# Mutations in a minibinder against an XRE family transcriptional regulator

A methionine set among the prolines of a loop was the most distinctive residue of this site on an XRE family transcriptional regulator. The site also took in leucine-rich helices and a glycine-rich strand, with charged side chains among them.

Target sequence: MSLSLRDLAERSGVSAPMLSQVERGETSPTLQVAAKIAAGLDLRLSQLLRLDESGSVTVVKAGEGRRGGTAEGGHRFEVLTAPLPGQRAELSRHELKPGARTGREGDPPMHEPGSRETALVEHGTVVLVVDTERHELSAGDCVTFDADLPHHFENPGPDDAALLAVLSAGLRRS

Starting binder, 67 residues with three helices: MKELFLEVAKFLYNEFKKNGEKKKAKKAKKWIKWAKRDFDSDLQTEYEQIKFIRTFLKWMGFKVPDQ

Predicted starting complex, target first:
Amino acid sequence: MSLSLRDLAERSGVSAPMLSQVERGETSPTLQVAAKIAAGLDLRLSQLLRLDESGSVTVVKAGEGRRGGTAEGGHRFEVLTAPLPGQRAELSRHELKPGARTGREGDPPMHEPGSRETALVEHGTVVLVVDTERHELSAGDCVTFDADLPHHFENPGPDDAALLAVLSAGLRRS
Amino acid sequence: MKELFLEVAKFLYNEFKKNGEKKKAKKAKKWIKWAKRDFDSDLQTEYEQIKFIRTFLKWMGFKVPDQ
């Protein structure tokens, strides 16, 4: 971690003593102070994205994407896109072993609000659960849904399943 | 970054409860629970930690400009 209290204070307009008090729980920030903290973090993110600047073409080689998944290994994924300035879509590949699901019950949404998700099943069969609706999807099927709704994919069948997911934020701005 | 997130999230949780915004308070509580369990293991870079906090604030109703 490299973001210091001094750095945040300078960027957000909130004094370092006040940030220290907030971190220790000695005083609650106002909504205005919270908004200034958010602005300072947003500025820092912009700086990080500029440091990763490359040419007009970015290649992520097979297997070099950021990986994640559940601790027990039943759900594994790889993010196939790099974070770039102006990037509004994320492509990931997901593998689900029999009995596995994406995410955990009760997890918060880890994507920006206003996102849509499109998933293409590469092999096997999965069930998309959106709110209370269940949608069975087989290899070659493609689904698009409002990612702000509570949702997950599960593999109730006996075989491995895989899907590609595109998460798009802000595509309908006008 | 975890400690800063938790202090901001606890503040917002309490404000939402005081204002009767039960839906937002419940969401903030889920984010706090997740962060206590998974923040350090799942958010290993400064970039990931900042994106997490920005995403949380957007869900809580803050305007978080992309500039």
């Amino acid at each position: 971690m490299s973001l210091s209290l001094r750095d945040l204070a300078e960027r957000s307009g909130v004094s370092a003593p006040m940030l220290s008090q907030v971190e220790r729980g000695e005083t609650s920030p106002t909504l205005q102070v919270a908004a200034k903290i958010a602005a300072g973090l947003d500025l820092r993110l912009s700086q990080l994205l500029r440091l990763d600047e490359s040419g007009s073409v970015t290649v992520v080689k097979a297997g070099e994407g950021r990986r994640g998944g559940t601790a027990e290994g039943g759900h594994r994924f790889e993010v196939l896109t790099a974070p770039l300035p102006g990037q509004r879509a994320e492509l990931s590949r997901h593998e689900l072993k029999p009995g596995a699901r994406t995410g955990r019950e009760g997890d918060p949404p880890m994507h920006e609000p206003g996102s849509r998700e499109t998933a293409l099943v590469e092999h096997g069969t999965v069930v998309l659960v959106v709110d209370t609706e269940r949608h069975e999807l087989s290899a070659g099927d493609c689904v698009t849904f409002d990612a702000d709704l509570p949702h997950h994919f599960e593999n109730p069948g006996p075989d491995d399943a895989a899907l590609l997911a595109v998460l798009s934020a802000g595509l309908r701005r006008s | 970054m975890k400690e800063l997130f938790l202090e901001v999230a606890k503040f917002l949780y309490n404000e939402f409860k005081k204002n009767g915004e039960k839906k937002k308070a419940k969401k903030a509580k889920k984010w706090i629970k997740w962060a206590k369990r998974d923040f350090d293991s799942d958010l290993q870079t400064e970039y990931e930690q900042i994106k997490f906090i920005r995403t949380f604030l957007k869900w809580m109703g803050f305007k978080v400009p992309d500039q």

None of these binders was made or assayed; all structures and binding outcomes were computed.

1. The F11Y, R37Y, Q49W design seemed, in the prediction, to bind far less strongly than the start, which remained the working design. Binder F11 had rested on target P29 and T30, R37 had paired with target D107, and Q49 had no regular partner. The mutant could not be placed reliably, so its contacts offered no explanation.

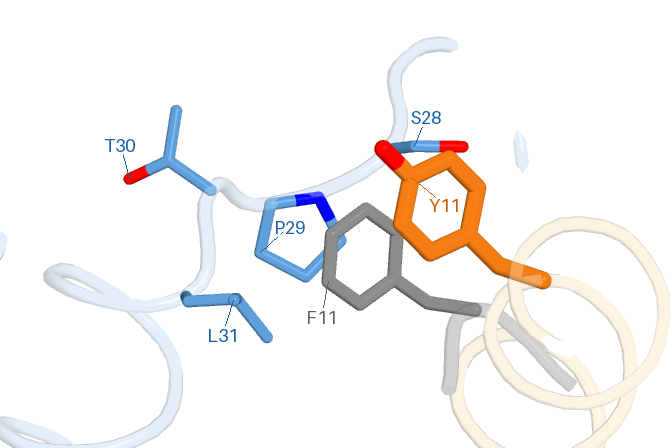
F11Y laid onto the earlier pose near target P29 and T30, with the old side chain gray, the new one orange and target residues blue. Throughout, dashed lines are the polar contacts of just the one model drawn; a bond that most other predictions lack is treated as absent in the text.

2. With K27L and E48D, predicted binding improved greatly, and this became the working design. The shorter D48 kept the salt bridge to target R66 and also packed against it, while L27 grazed target P108 and P109. The binder shifted, bringing its K30 onto target P108 and its W31 onto target M110. Either mutation could have encouraged that seating.

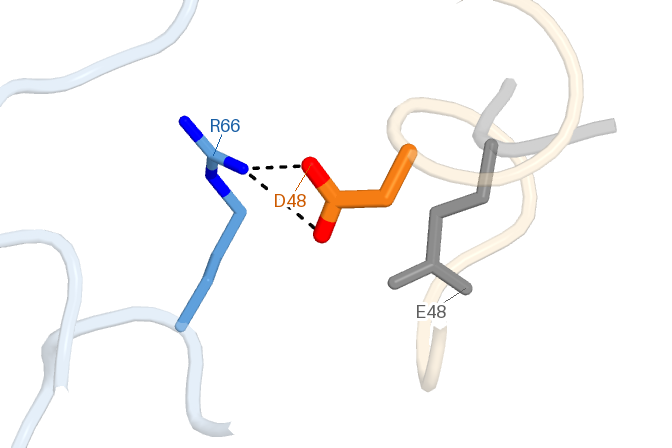
E48D beside target R66.

3. The W34Y, D42M, E46S design was compared with the working design, and its modelled binding was judged worse. Y34 still met target M110, and M42 lay against target G69 and F77, though without the old backbone hydrogen bond. Serine could not replace E46's salt bridge to target R44 and scarcely reached target L48, a plausible source of the loss.

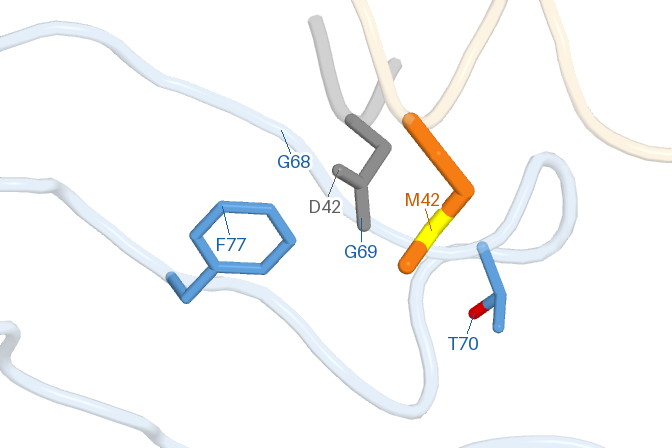
D42M among target G68, G69, T70 and F77.

4. Under K51R, K58L and F62I, interaction with the target was predicted to be disfavoured. R51 preserved the salt bridge to target E90, whereas L58 still lay along target E112 and P113 but had no charge to offer the glutamate. I62 exchanged target T30, L31 and A34 for A35. The whole binder also moved, making the cost hard to assign.

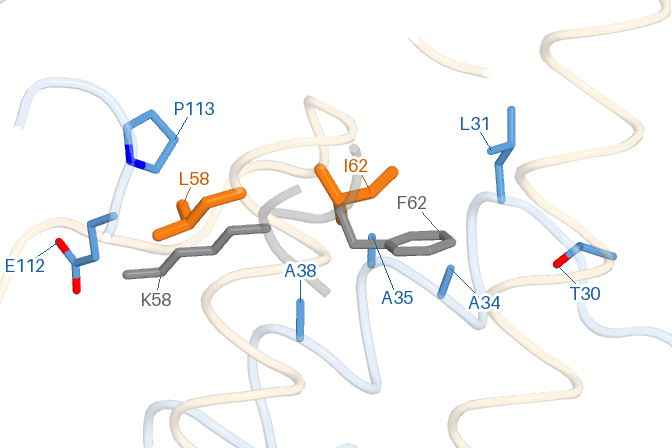
F62I and K58L with target T30, L31, A34, A35, E112 and P113.

5. Following E3D, E7I and Q44F, the target was expected to be bound less well than by the working design. In a shifted pose, D3 sat near target E23, where the two acids may have repelled each other. I7 found target V22 and E23, but F44 lost the glutamine's contact with target R67, and hydrogen bonds to the target backbone at G69 and A71 disappeared.

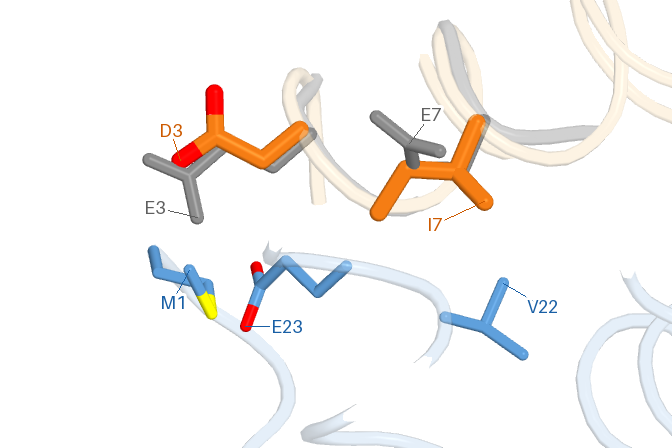
E7I and E3D near target M1, V22 and E23, with the old binder laid onto the new pose.

6. The Q44T, L57F, F62L design was predicted to bind about as well as the working design and was not kept. T44 hydrogen-bonded to the backbone of target R67, while F57 retained target A38 but not I37. L62 made no lasting contact, so the ring it replaced was either dispensable or compensated for.

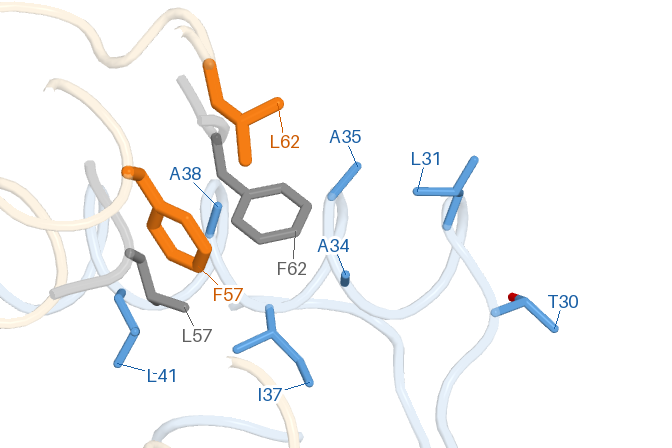
L57F and F62L with target T30, L31, A34, I37 and A38.

7. The D42M, V64L, D66Q design appeared in the modelling to bind more strongly, and it became the working design. M42 added packing on target G69 while keeping both the backbone hydrogen bond there and the contact with target F77. Q66 removed a negative charge near target E112, and L64 only brushed target A38. D42M had also been in the poorer design 3, so it did not guarantee a gain.

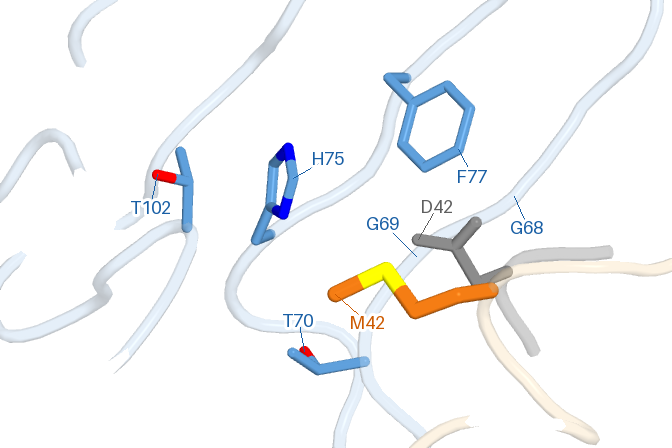
D42M with target G69, T70, H75 and F77.

8. With W31Y and L64V, computed binding held steady, and the working design stood. Y31 kept target P108 and traded M110 for P109, hydrogen-bonding to that proline's backbone. V64 touched target D42, while binder R54 stopped packing there. These exchanges apparently balanced.

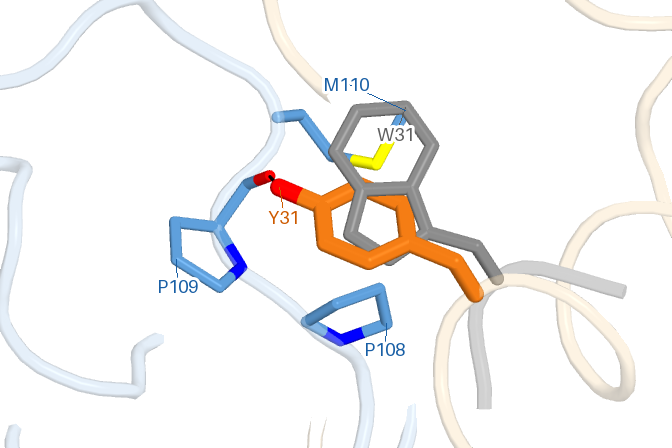
W31Y against target P108, P109 and M110.

9. Set against the working design, the R37D, W59N, F62I design was judged far worse in predicted binding. Reversing the charge of binder R37 removed its salt bridge to target D107. N59 kept the hydrogen bond to the backbone of target H111 but no longer covered P109 and D148, suggesting that tryptophan's broad surface mattered beyond that bond. I62 made only glancing contacts.

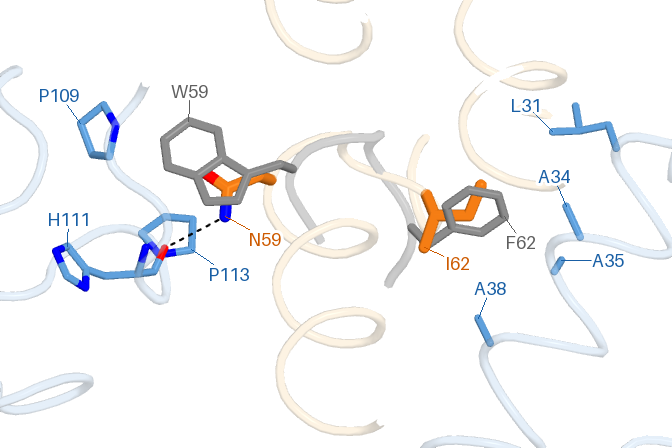
W59N and F62I with target L31, A38, P109, H111 and P113.

10. Under E7M and E46W, the modelled interaction was strongly disfavoured. Binder position 7 had little contact before or after. W46 leaned on target R44 but gave up the salt bridge and the contact with target L48, while binder S41 lost its hydrogen bonds to target G69 and A71. As in design 3, an acid seemed the better partner for the arginine.

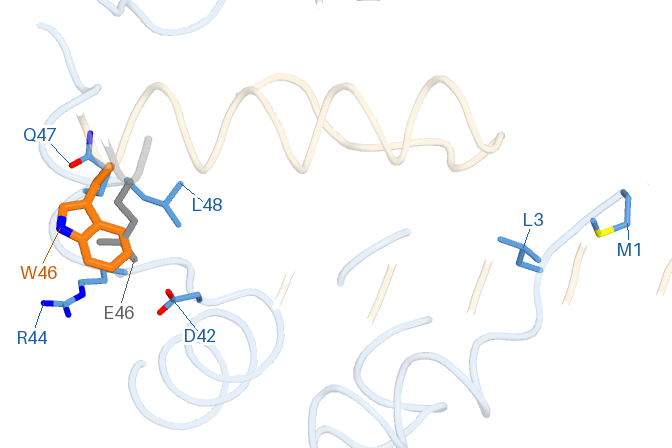
E46W near target L3, R44 and L48.

11. Following L12K, I50R and F62Y, the target was predicted to be held less well. Binder I50 had fitted against target L41, R44 and L45; R50 kept only L41, and a cation probably suited this greasy patch beside an arginine poorly. Neither K12 nor Y62 found a stable partner. The pose moved, and binder E46 parted from target R44.

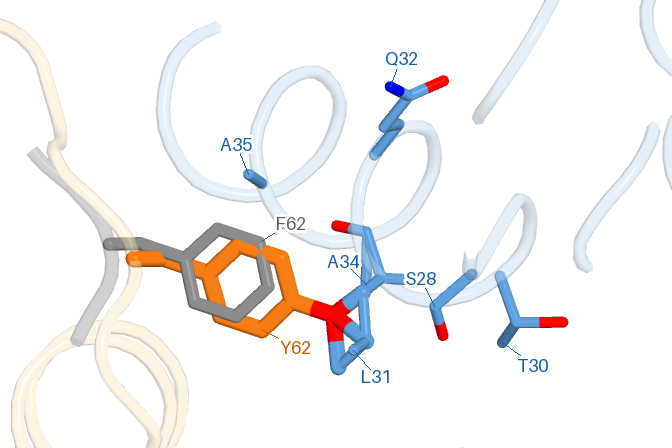
F62Y near target T30, L31, A34 and A35.

12. The E7D, E15R design was expected to bind about as avidly as the working design, which was retained. D7 lost only a faint contact with target E23. R15 gained a hydrogen bond to target T30, perhaps offset by those lost at target G69 and A71.

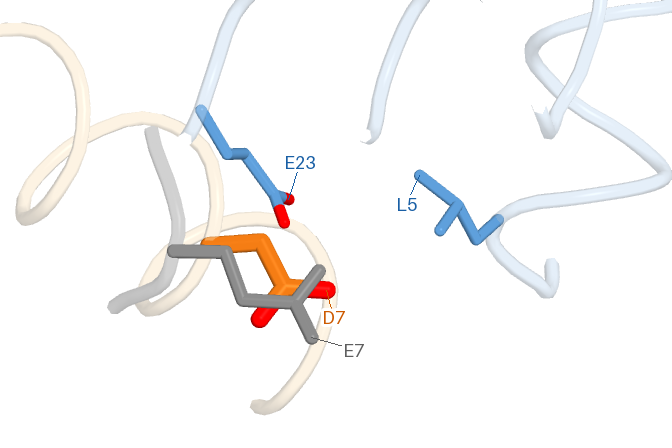
E7D with target L5 and E23.

13. The L4M, F11L design seemed, by computation, to bind about as strongly as the working design and was not carried forward. M4 extended from target L8 to S4 and L5, while L11 met target V22 in place of P29. The binder's first helix apparently accepted more than one hydrophobic arrangement.

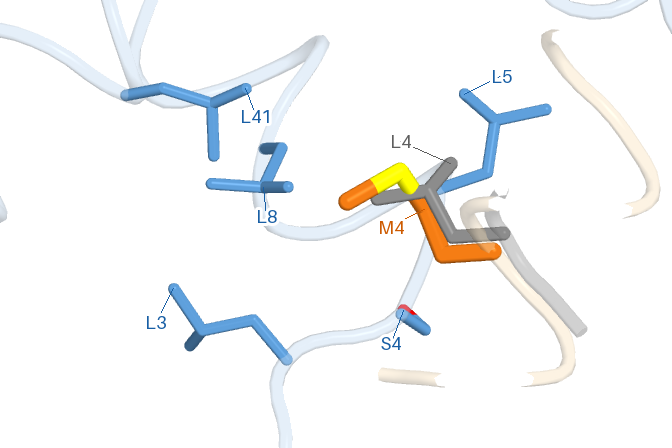
L4M among target S4, L5 and L8.

14. With W34L, M42T and W59G, predicted binding weakened sharply. L34 still reached target M110, and T42 still engaged target G69 and F77. Glycine, however, lost everything W59 had touched, and binder T55 and K58 lost their packing along target H111 to P113. Together with design 9, this pointed to W59, although neither design isolated it.

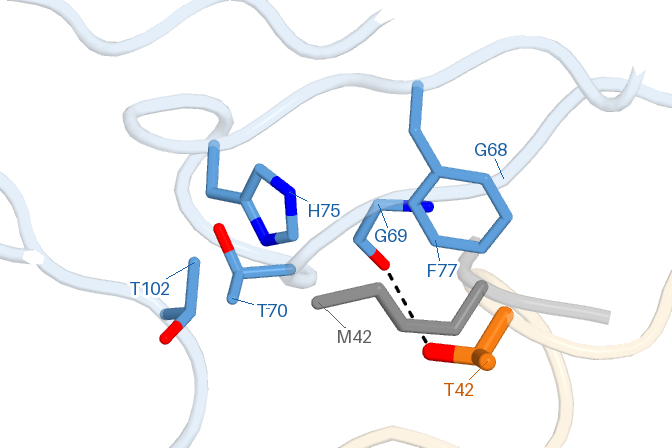
M42T with target G69, T70 and F77.

15. The F11M, R37F, I53Q design was weighed against the working design, and its computed binding was far worse. M11 moved from target P29 to T30, and F37 lost the salt bridge to target D107. Q53 still touched target L41, but now set a polar amide against the leucine. Both the lost ion pair and this mismatch could have contributed.

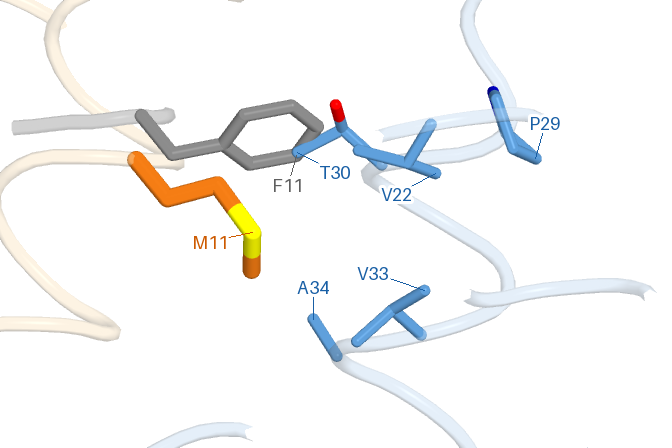
F11M near target V22, P29 and T30.

16. Under W31Y, I50L and Q66D, interaction was predicted to be favoured, and this became the working design. Y31 again hydrogen-bonded to the backbone of target P109, L50 kept target L41, R44 and L45, and D66 had no consistent partner. Binder R54 gained packing on target E112. Since W31Y had brought no net gain alongside L64V, a better leucine fit was possible, but the contacts did not settle it.

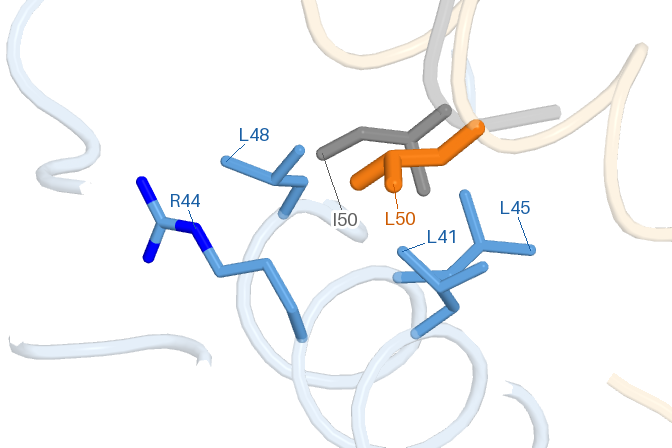
I50L against target L41, R44, L45 and L48.

17. Following K30Y, D38S and P65H, the target was expected to be bound more weakly than by the working design. Y30 added contact with target G106, and H65 hydrogen-bonded to target D42. However, S38 lost the aspartate's bond to the backbone of target A71, and binder M42 lost its backbone bond to target G69. Those losses may have outweighed the additions.

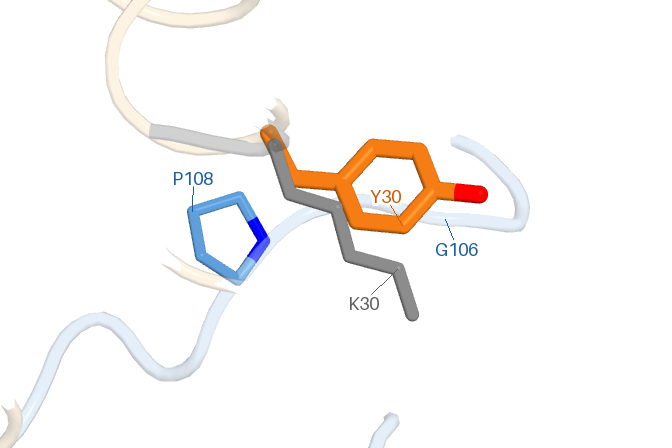
K30Y beside target G106 and P108.

Design 16 was the best overall, with a confidently modelled interface and far better predicted binding than the start. It carried K27L, W31Y, D42M, E48D, I50L and V64L, with position 66 back at aspartate.

Final binder: MKELFLEVAKFLYNEFKKNGEKKKAKLAKKYIKWAKRDFDSMLQTEYDQLKFIRTFLKWMGFKLPDQ

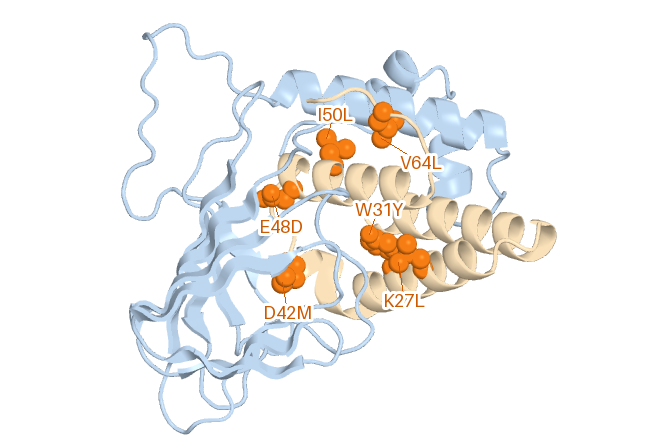
The final complex, with the target pale blue, the binder pale orange and side chains that differ from the start as orange spheres.

Because mutations always came in groups, the preferences at single positions remained inferences. The predictions favoured an interface built around the binder's third helix: hydrophobic L50 and I53 against target L41, acidic E46 and D48 opposite target R44 and R66, and the large ring of W59 across target P109 and P113. On the second helix, they favoured aromatic Y31 and W34 along the target's proline-rich loop, basic R37 opposite target D107, and M42 against target F77, with binder D38, S41 and M42 hydrogen-bonding to the target backbone at G69 or A71.

The binder's first helix tolerated some substitution, as did leucine at position 62. The changes to avoid, as far as the predictions went, were shrinking W59, removing the charge of R37 or E46, and putting charged or polar side chains at binder positions 50 and 53.